# Substitutions in a minibinder against OmpR

The target was the response regulatory domain of OmpR, a DNA-binding dual transcriptional regulator from Escherichia coli.

Target sequence: KILVVDDDMRLRALLERYLTEQGFQVRSVANAEQMDRLLTRESFHLMVLDLMLPGEDGLSICRRLRSQSNPMPIIMVTAKGEEVDRIVGLEIGADDYIPKPFNPRELLARIRAVL

Starting binder: MSPRERRRRERLVEAFDGIWDFIIAAGVTDEAERIRAALARVADYLPEERARAVLREALRRRRQ

Predicted complex (target, then binder):
């Protein structure tokens, strides 16, 4: 069961369809508030987390989840040219990263490697 | 070291490799200057000893 957090509606729809076709149960939300509400009701095996979110950004979300001892695997989606964000995210406990734009097959491979 | 921690370290080494490429693309040619620039970019986030260890590993892999 995969949770996608990304404010890009078209990307969320694409990933929901693609990953569902690959056999995953997928949910997606646009921001941290929606994510928090969903996490009170459901649990997930992995999160795909865009770092560039409106409101609470992805690094803040990752830091908060790890401070709460939540071990859920996190793959960060990073912006082009944001090499330092990759390092920071890994240091605070994220498991992997993938830069935008990305091929969905590459994301799938990273999901399978982490799980 | 757990498999999960090992995988995360592998990604960290790769991220440092990306910083190195960025510094090369920015036109820095002297290796000592490249090292200083790479360490400076992460100084606010990692202890210098840790950053040096990971950067050393990334550079070692490039030479293979």
């Amino acid at each position: 069961k995969i949770l996608v957090v990304d404010d890009d509606m078209r990307l969320r729809a694409l990933l929901e369809r693609y990953l569902t076709e690959q056999g995953f149960q997928v949910r997606s939300v646009a921001n941290a508030e929606q994510m928090d509400r969903l996490l009170t009701r459901e649990s997930f095996h992995l999160m795909v987390l865009d770092l560039m979110l409106p409101g609470e950004d992805g690094l803040s979300i990752c830091r908060r989840l790890r401070s709460q001892s939540n071990p859920m695997p996190i793959i960060m989606v990073t912006a082009k040219g944001e090499e330092v964000d990759r390092i920071v995210g890994l240091e605070i406990g994220a498991d992997d990263y993938i830069p935008k734009p990305f091929n969905p097959r590459e994301l799938l491979a990273r999901i399978r490697a982490v799980l | 070291m757990s498999p999960r921690e090992r995988r995360r370290r592998e990604r960290l080494v790769e991220a440092f490799d990306g910083i190195w490429d960025f510094i090369i693309a920015a036109g820095v040619t002297d290796e000592a200057e490249r090292i200083r620039a790479a360490l400076a970019r992460v100084a606010d986030y990692l202890p210098e000893e840790r950053a040096r260890a990971v950067l050393r590993e990334a550079l070692r892999r490039r030479r293979q």

All structures and binding outcomes here were computed predictions, and none was checked by experiment.

## Facing the target's E83 and E91

I19→V, in binder helix 1, was predicted to strengthen binding. Isoleucine had touched target E83 and I87, whereas valine, a methylene shorter, kept only E83. Losing a contact did not explain the gain, though the smaller branched side chain may have fitted more easily. This mutant became the running best.

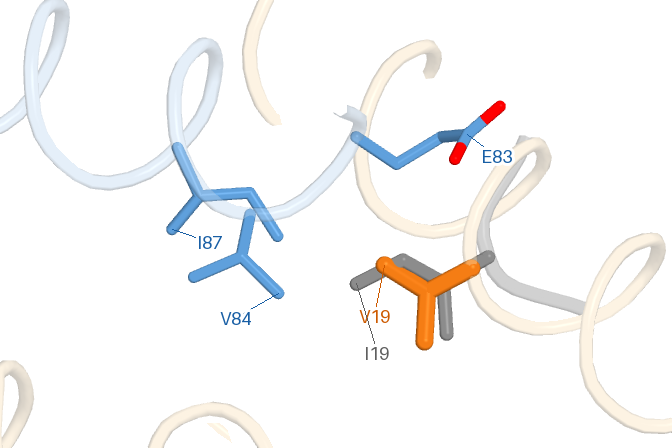
I19→V near target E83, V84 and I87, with the old side chain gray, the new one orange and target residues blue. Here and below, any dashes link polar atoms that lie close in one sampled model; some don't hold up in repeat predictions, and the text doesn't count them.

A32→E + R50→E scored far below the running best, and the binder could no longer be placed reliably. Its A32, in helix 2, had made no steady contact, but R50, in helix 3, had formed a salt bridge with target E91. Setting acid against acid was a plausible cause, although neither substitution was tested alone.

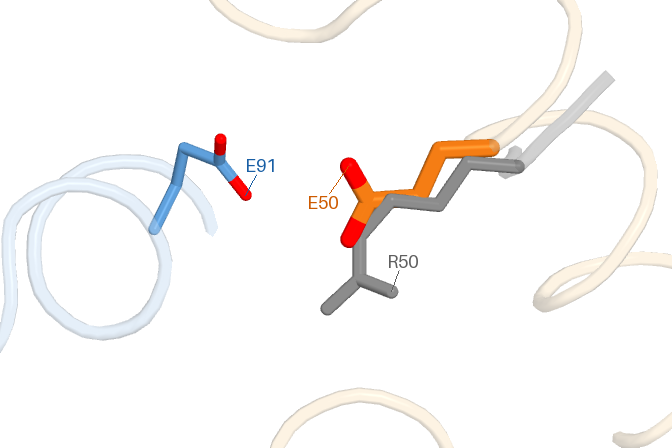
R50→E beside target E91.

With V19→K, predicted binding was sharply reduced. Valine had rested against target E83, and a lysine might have been expected to pair with that acid, yet no dependable binding mode emerged. The site probably suited a compact nonpolar group better than a long charged one.

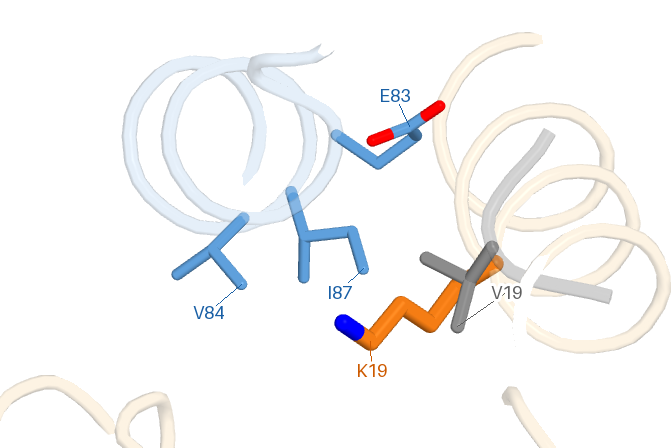
V19→K with target E83, V84 and I87.

## Helix 2, the loop and the hydrophobic patch

F16→W + Y45→D made the modelled interaction much weaker and left its geometry uncertain. Binder F16, in helix 1, had met target I87, while Y45, in the loop after helix 2, had covered target V84 and V88. The larger indole may have crowded this nonpolar patch, or aspartate may have been too short and charged to cover it.

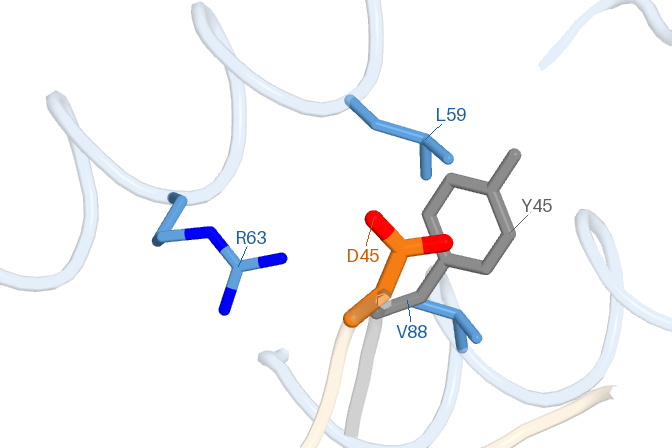
Y45→D with target L59, R63 and V88, the old binder laid onto the new pose.

E31→I, in binder helix 2, was predicted to weaken binding greatly. Neither side chain made a lasting contact with the target, but the interface shifted elsewhere. Binder A15 gained target R86, and V19 gained V84 and I87. Meanwhile binder R41 left V84, and target Y97 lost its contact with R11 and its hydrogen bond to the A15 backbone. The effect appeared indirect, with no clear cause.

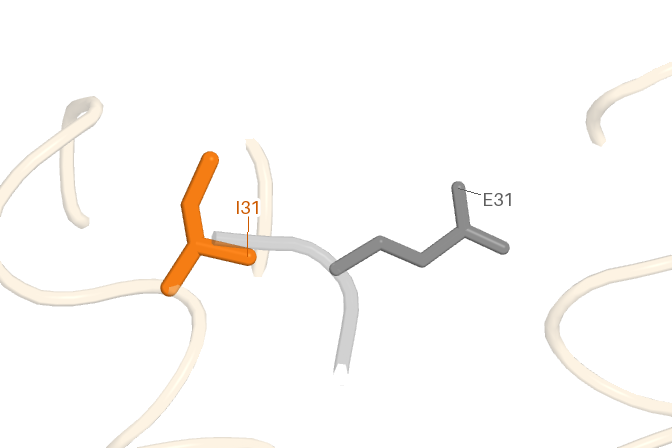
E31→I, with no target residue close enough to draw.

R41→V + V42→Y, also in helix 2, scored far below the running best. Binder R41 had leaned on target V84, and V42 on I87, but the mutant had no trustworthy placement. Shortening one side chain while enlarging its neighbour may have spoiled the fit against the target helix.

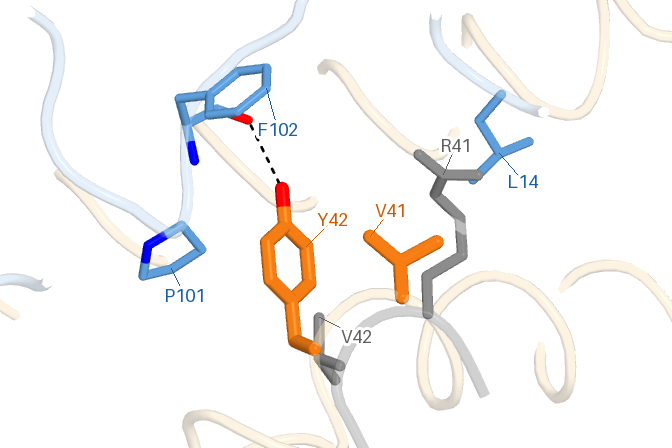
R41→V + V42→Y with target L14, P101 and F102, the old binder laid onto the new pose.

For Y45→I + L46→H, predicted binding fell steeply. In the binder loop, Y45 had lain across target V84 and V88, and L46 against I87 and E91. The new contacts could not be assigned with confidence. Losing the broad tyrosine ring, putting a polar histidine beside I87, or both could have been responsible.

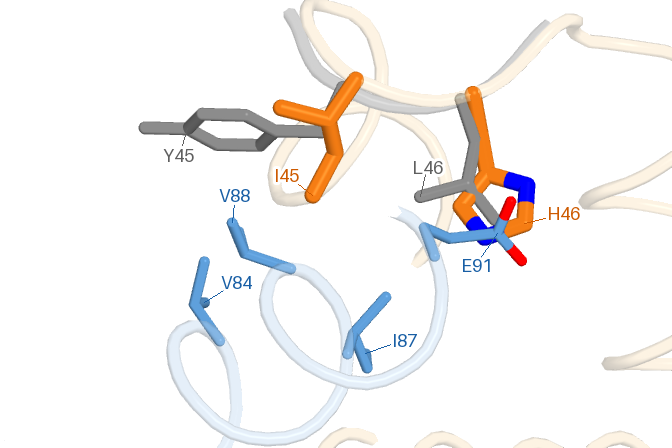
Y45→I + L46→H with target V84, I87, V88 and E91.

## Along the face of helix 1

W20→L + F22→K improved predicted binding. Binder position 20 had no steady target contact before or after. F22 had only grazed target E83, whereas K22 formed a salt bridge with it, hydrogen-bonded to the backbone of target G81 and lay against both. Binder R41 lost its hold on target V84. A flexible amine beside an acid was the likeliest source of the gain, though L20 may have contributed. Both substitutions were carried forward.

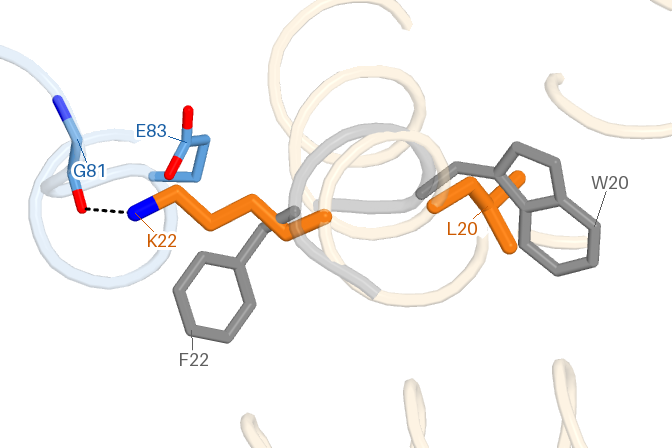
W20→L + F22→K with target G81 and E83.

V19→Y + R41→W scored far below the new running best. Both rings reached more of the target: Y19 added V84 and I87 to E83, and W41 covered V84 and V88 where arginine had merely brushed V84. However, binder K22 lost its salt bridge, R8 left target L90, and R7 traded its hydrogen bond to target A113 for a salt bridge with D96, close to the like-charged R110. The added bulk may have pushed the binder out of register.

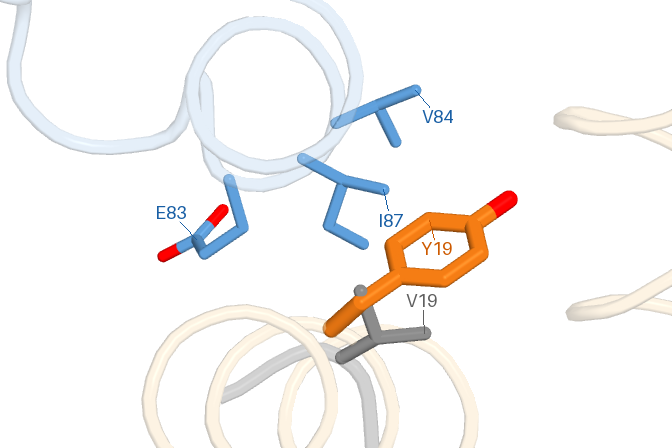
V19→Y among target E83, V84 and I87.

With R11→V + V19→Y, the modelled interaction got much weaker, and no reliable pose remained. Binder R11 had touched target L90, D96 and Y97, forming a salt bridge with D96 and a hydrogen bond to the Y97 backbone despite the nearby target R110. Valine could supply neither polar interaction. Still, Y19 had appeared in the previous mutant too, so the loss could not be pinned on position 11.

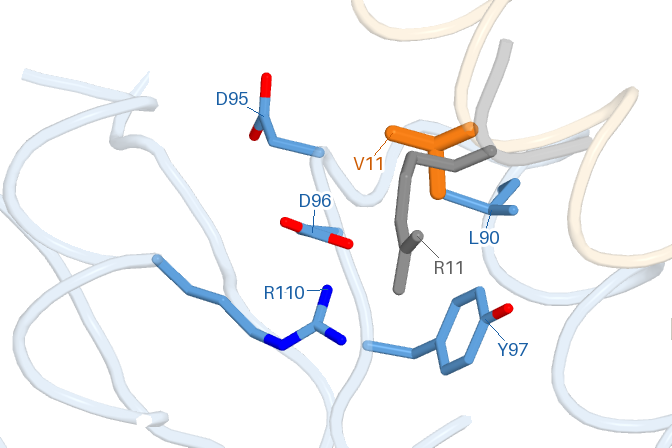
R11→V with target L90, D95, D96, Y97 and R110.

R7→W + R8→F was predicted to weaken binding severely. Binder R7 had touched target A113 and hydrogen-bonded to its backbone, while R8 had lain along target L90. The mutant's position on the target was unresolved, but rigid rings were plausibly poor replacements for these long, flexible, charged side chains.

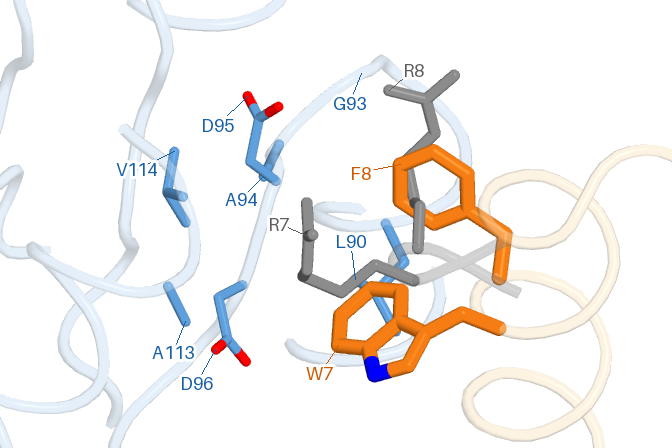
R7→W + R8→F near target L90, D95, D96, A113 and V114.

After A15→Y + K22→Y, predicted binding was greatly reduced, with no convincing arrangement of the complex. The small binder A15 had nestled against target I87 and Y97, where a tyrosine probably lacked room. Replacing K22 also removed the amine that had engaged target G81 and E83. Either change might have sufficed.

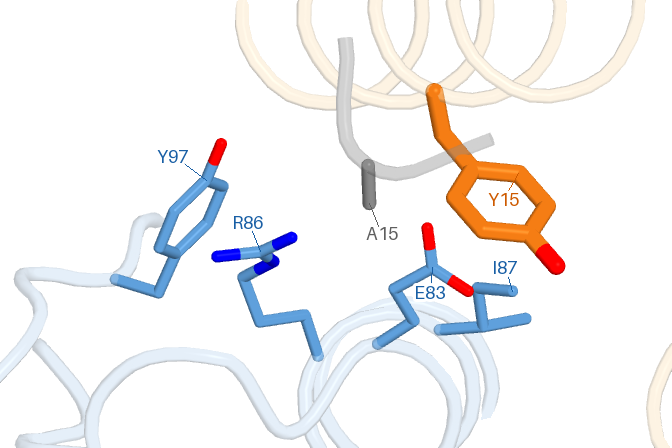
A15→Y with target E83, R86, I87 and Y97.

## Around the rim and the loop

D17→S + R50→K scored slightly above the running best. Binder position 17, in helix 1, had no stable target contact in either form, and K50 preserved arginine's contact and salt bridge with target E91. Together with the earlier glutamate mutant, this suggested a preference for positive charge at position 50, but the contacts did not explain the small gain. Both substitutions were kept.

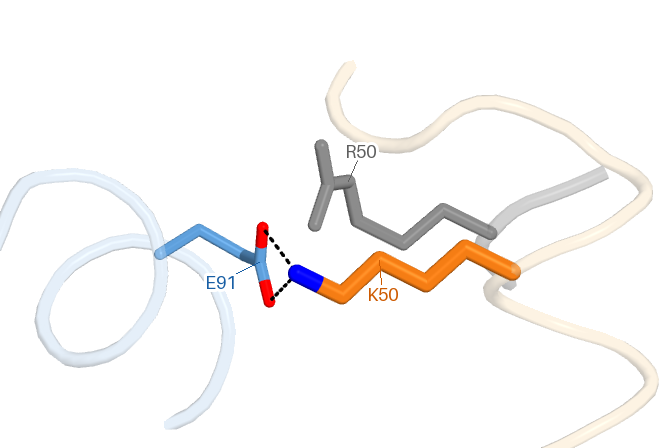
R50→K beside target E91.

G18→L, in helix 1, made the modelled interaction far weaker. Glycine had skimmed target E83, while leucine reached target R86. Binder R7 and R41 picked up target V114 and V84, respectively, but the hydrogen bond between the A15 backbone and target Y97 disappeared. Making room for leucine may have shifted the helix.

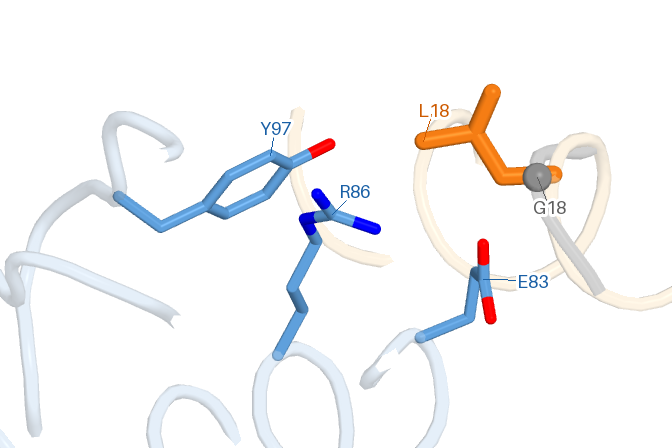
G18→L with target E83, R86 and Y97.

A38→V + R52→E was predicted to strengthen binding slightly. These binder positions, in helices 2 and 3, made no persistent target contact before or after, and binder L46 lost touch with target I87. Nothing in those contacts accounted for the improvement. The pair joined the running best.

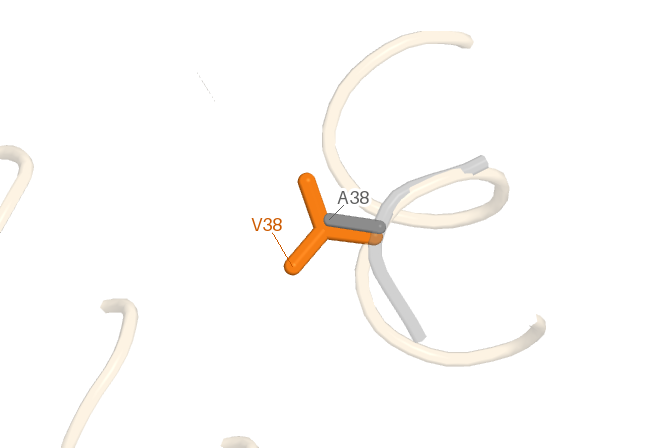
A38→V, with no target residue near enough to show.

V42→M + L46→Q scored far below the running best. Binder M42 added target V84 to valine's contact with I87, and Q46 stayed against target E91 while gaining a hydrogen bond to it. Farther away, binder R7 moved from the target's A113 backbone to D95 and D96, R8 moved from L90 to G93, and A15 lost its backbone hydrogen bond to Y97. The local gains seemed to come at the expense of helix 1.

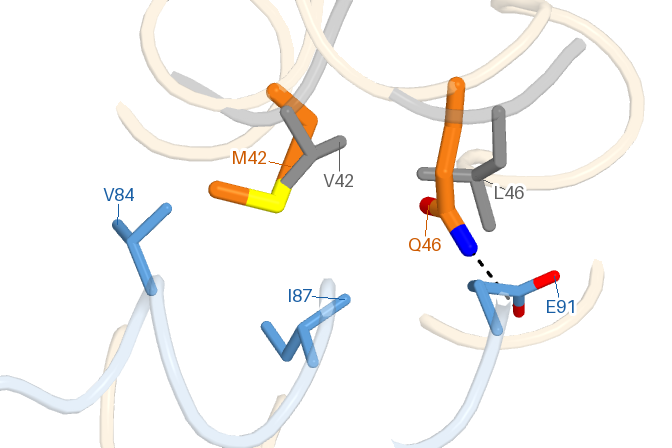
V42→M + L46→Q with target V84, I87 and E91.

## The interface as a whole

The best design carried I19→V + W20→L + F22→K + D17→S + R50→K + A38→V + R52→E. It scored far above the starting binder, and its interface was predicted with confidence.

Final binder: MSPRERRRRERLVEAFSGVLDKIIAAGVTDEAERIRAVLARVADYLPEEKAEAVLREALRRRRQ

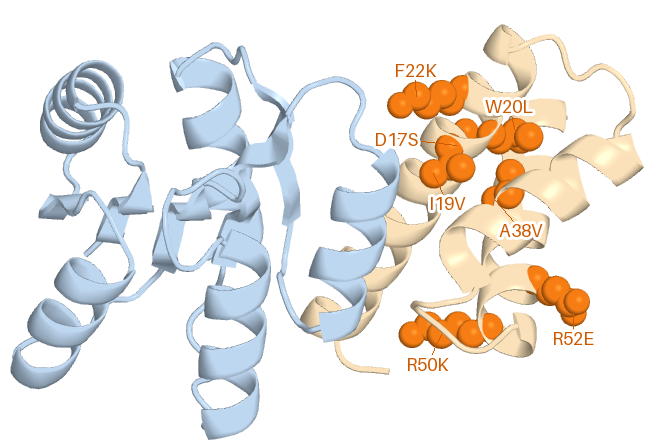
The final complex, with the target pale blue, the binder pale orange and side chains that differ from the start as orange spheres.

The predictions favored a closely fitted nonpolar centre. Binder L12, F16 and V42 gathered around target I87, the Y45 ring covered V84 and V88, and L12 and R8 met L90. Small residues suited the neighbouring stretch of helix 1: alanine at 15 against target Y97, glycine at 18 and valine at 19.

Around that centre, the predictions favored long, positively charged side chains opposite the target's acids. Binder R4 paired with D95, R11 with D96, K22 with E83 and K50 with E91, which L46 also touched. R4, R7 and K22 hydrogen-bonded to the target backbone at P71, A113 and G81, respectively.

The changes most clearly disfavored, because they were tested alone, were leucine at binder position 18, lysine at 19 and isoleucine at 31. Paired substitutions also argued against acids at 45 or 50, polar residues at 46, larger side chains at 15, 16, 19 or 42, and replacing the arginines at 7, 8, 11 or 41. Extra contacts did not improve predicted binding when helix 1 lost its hydrogen bond to target Y97 or A113 in return.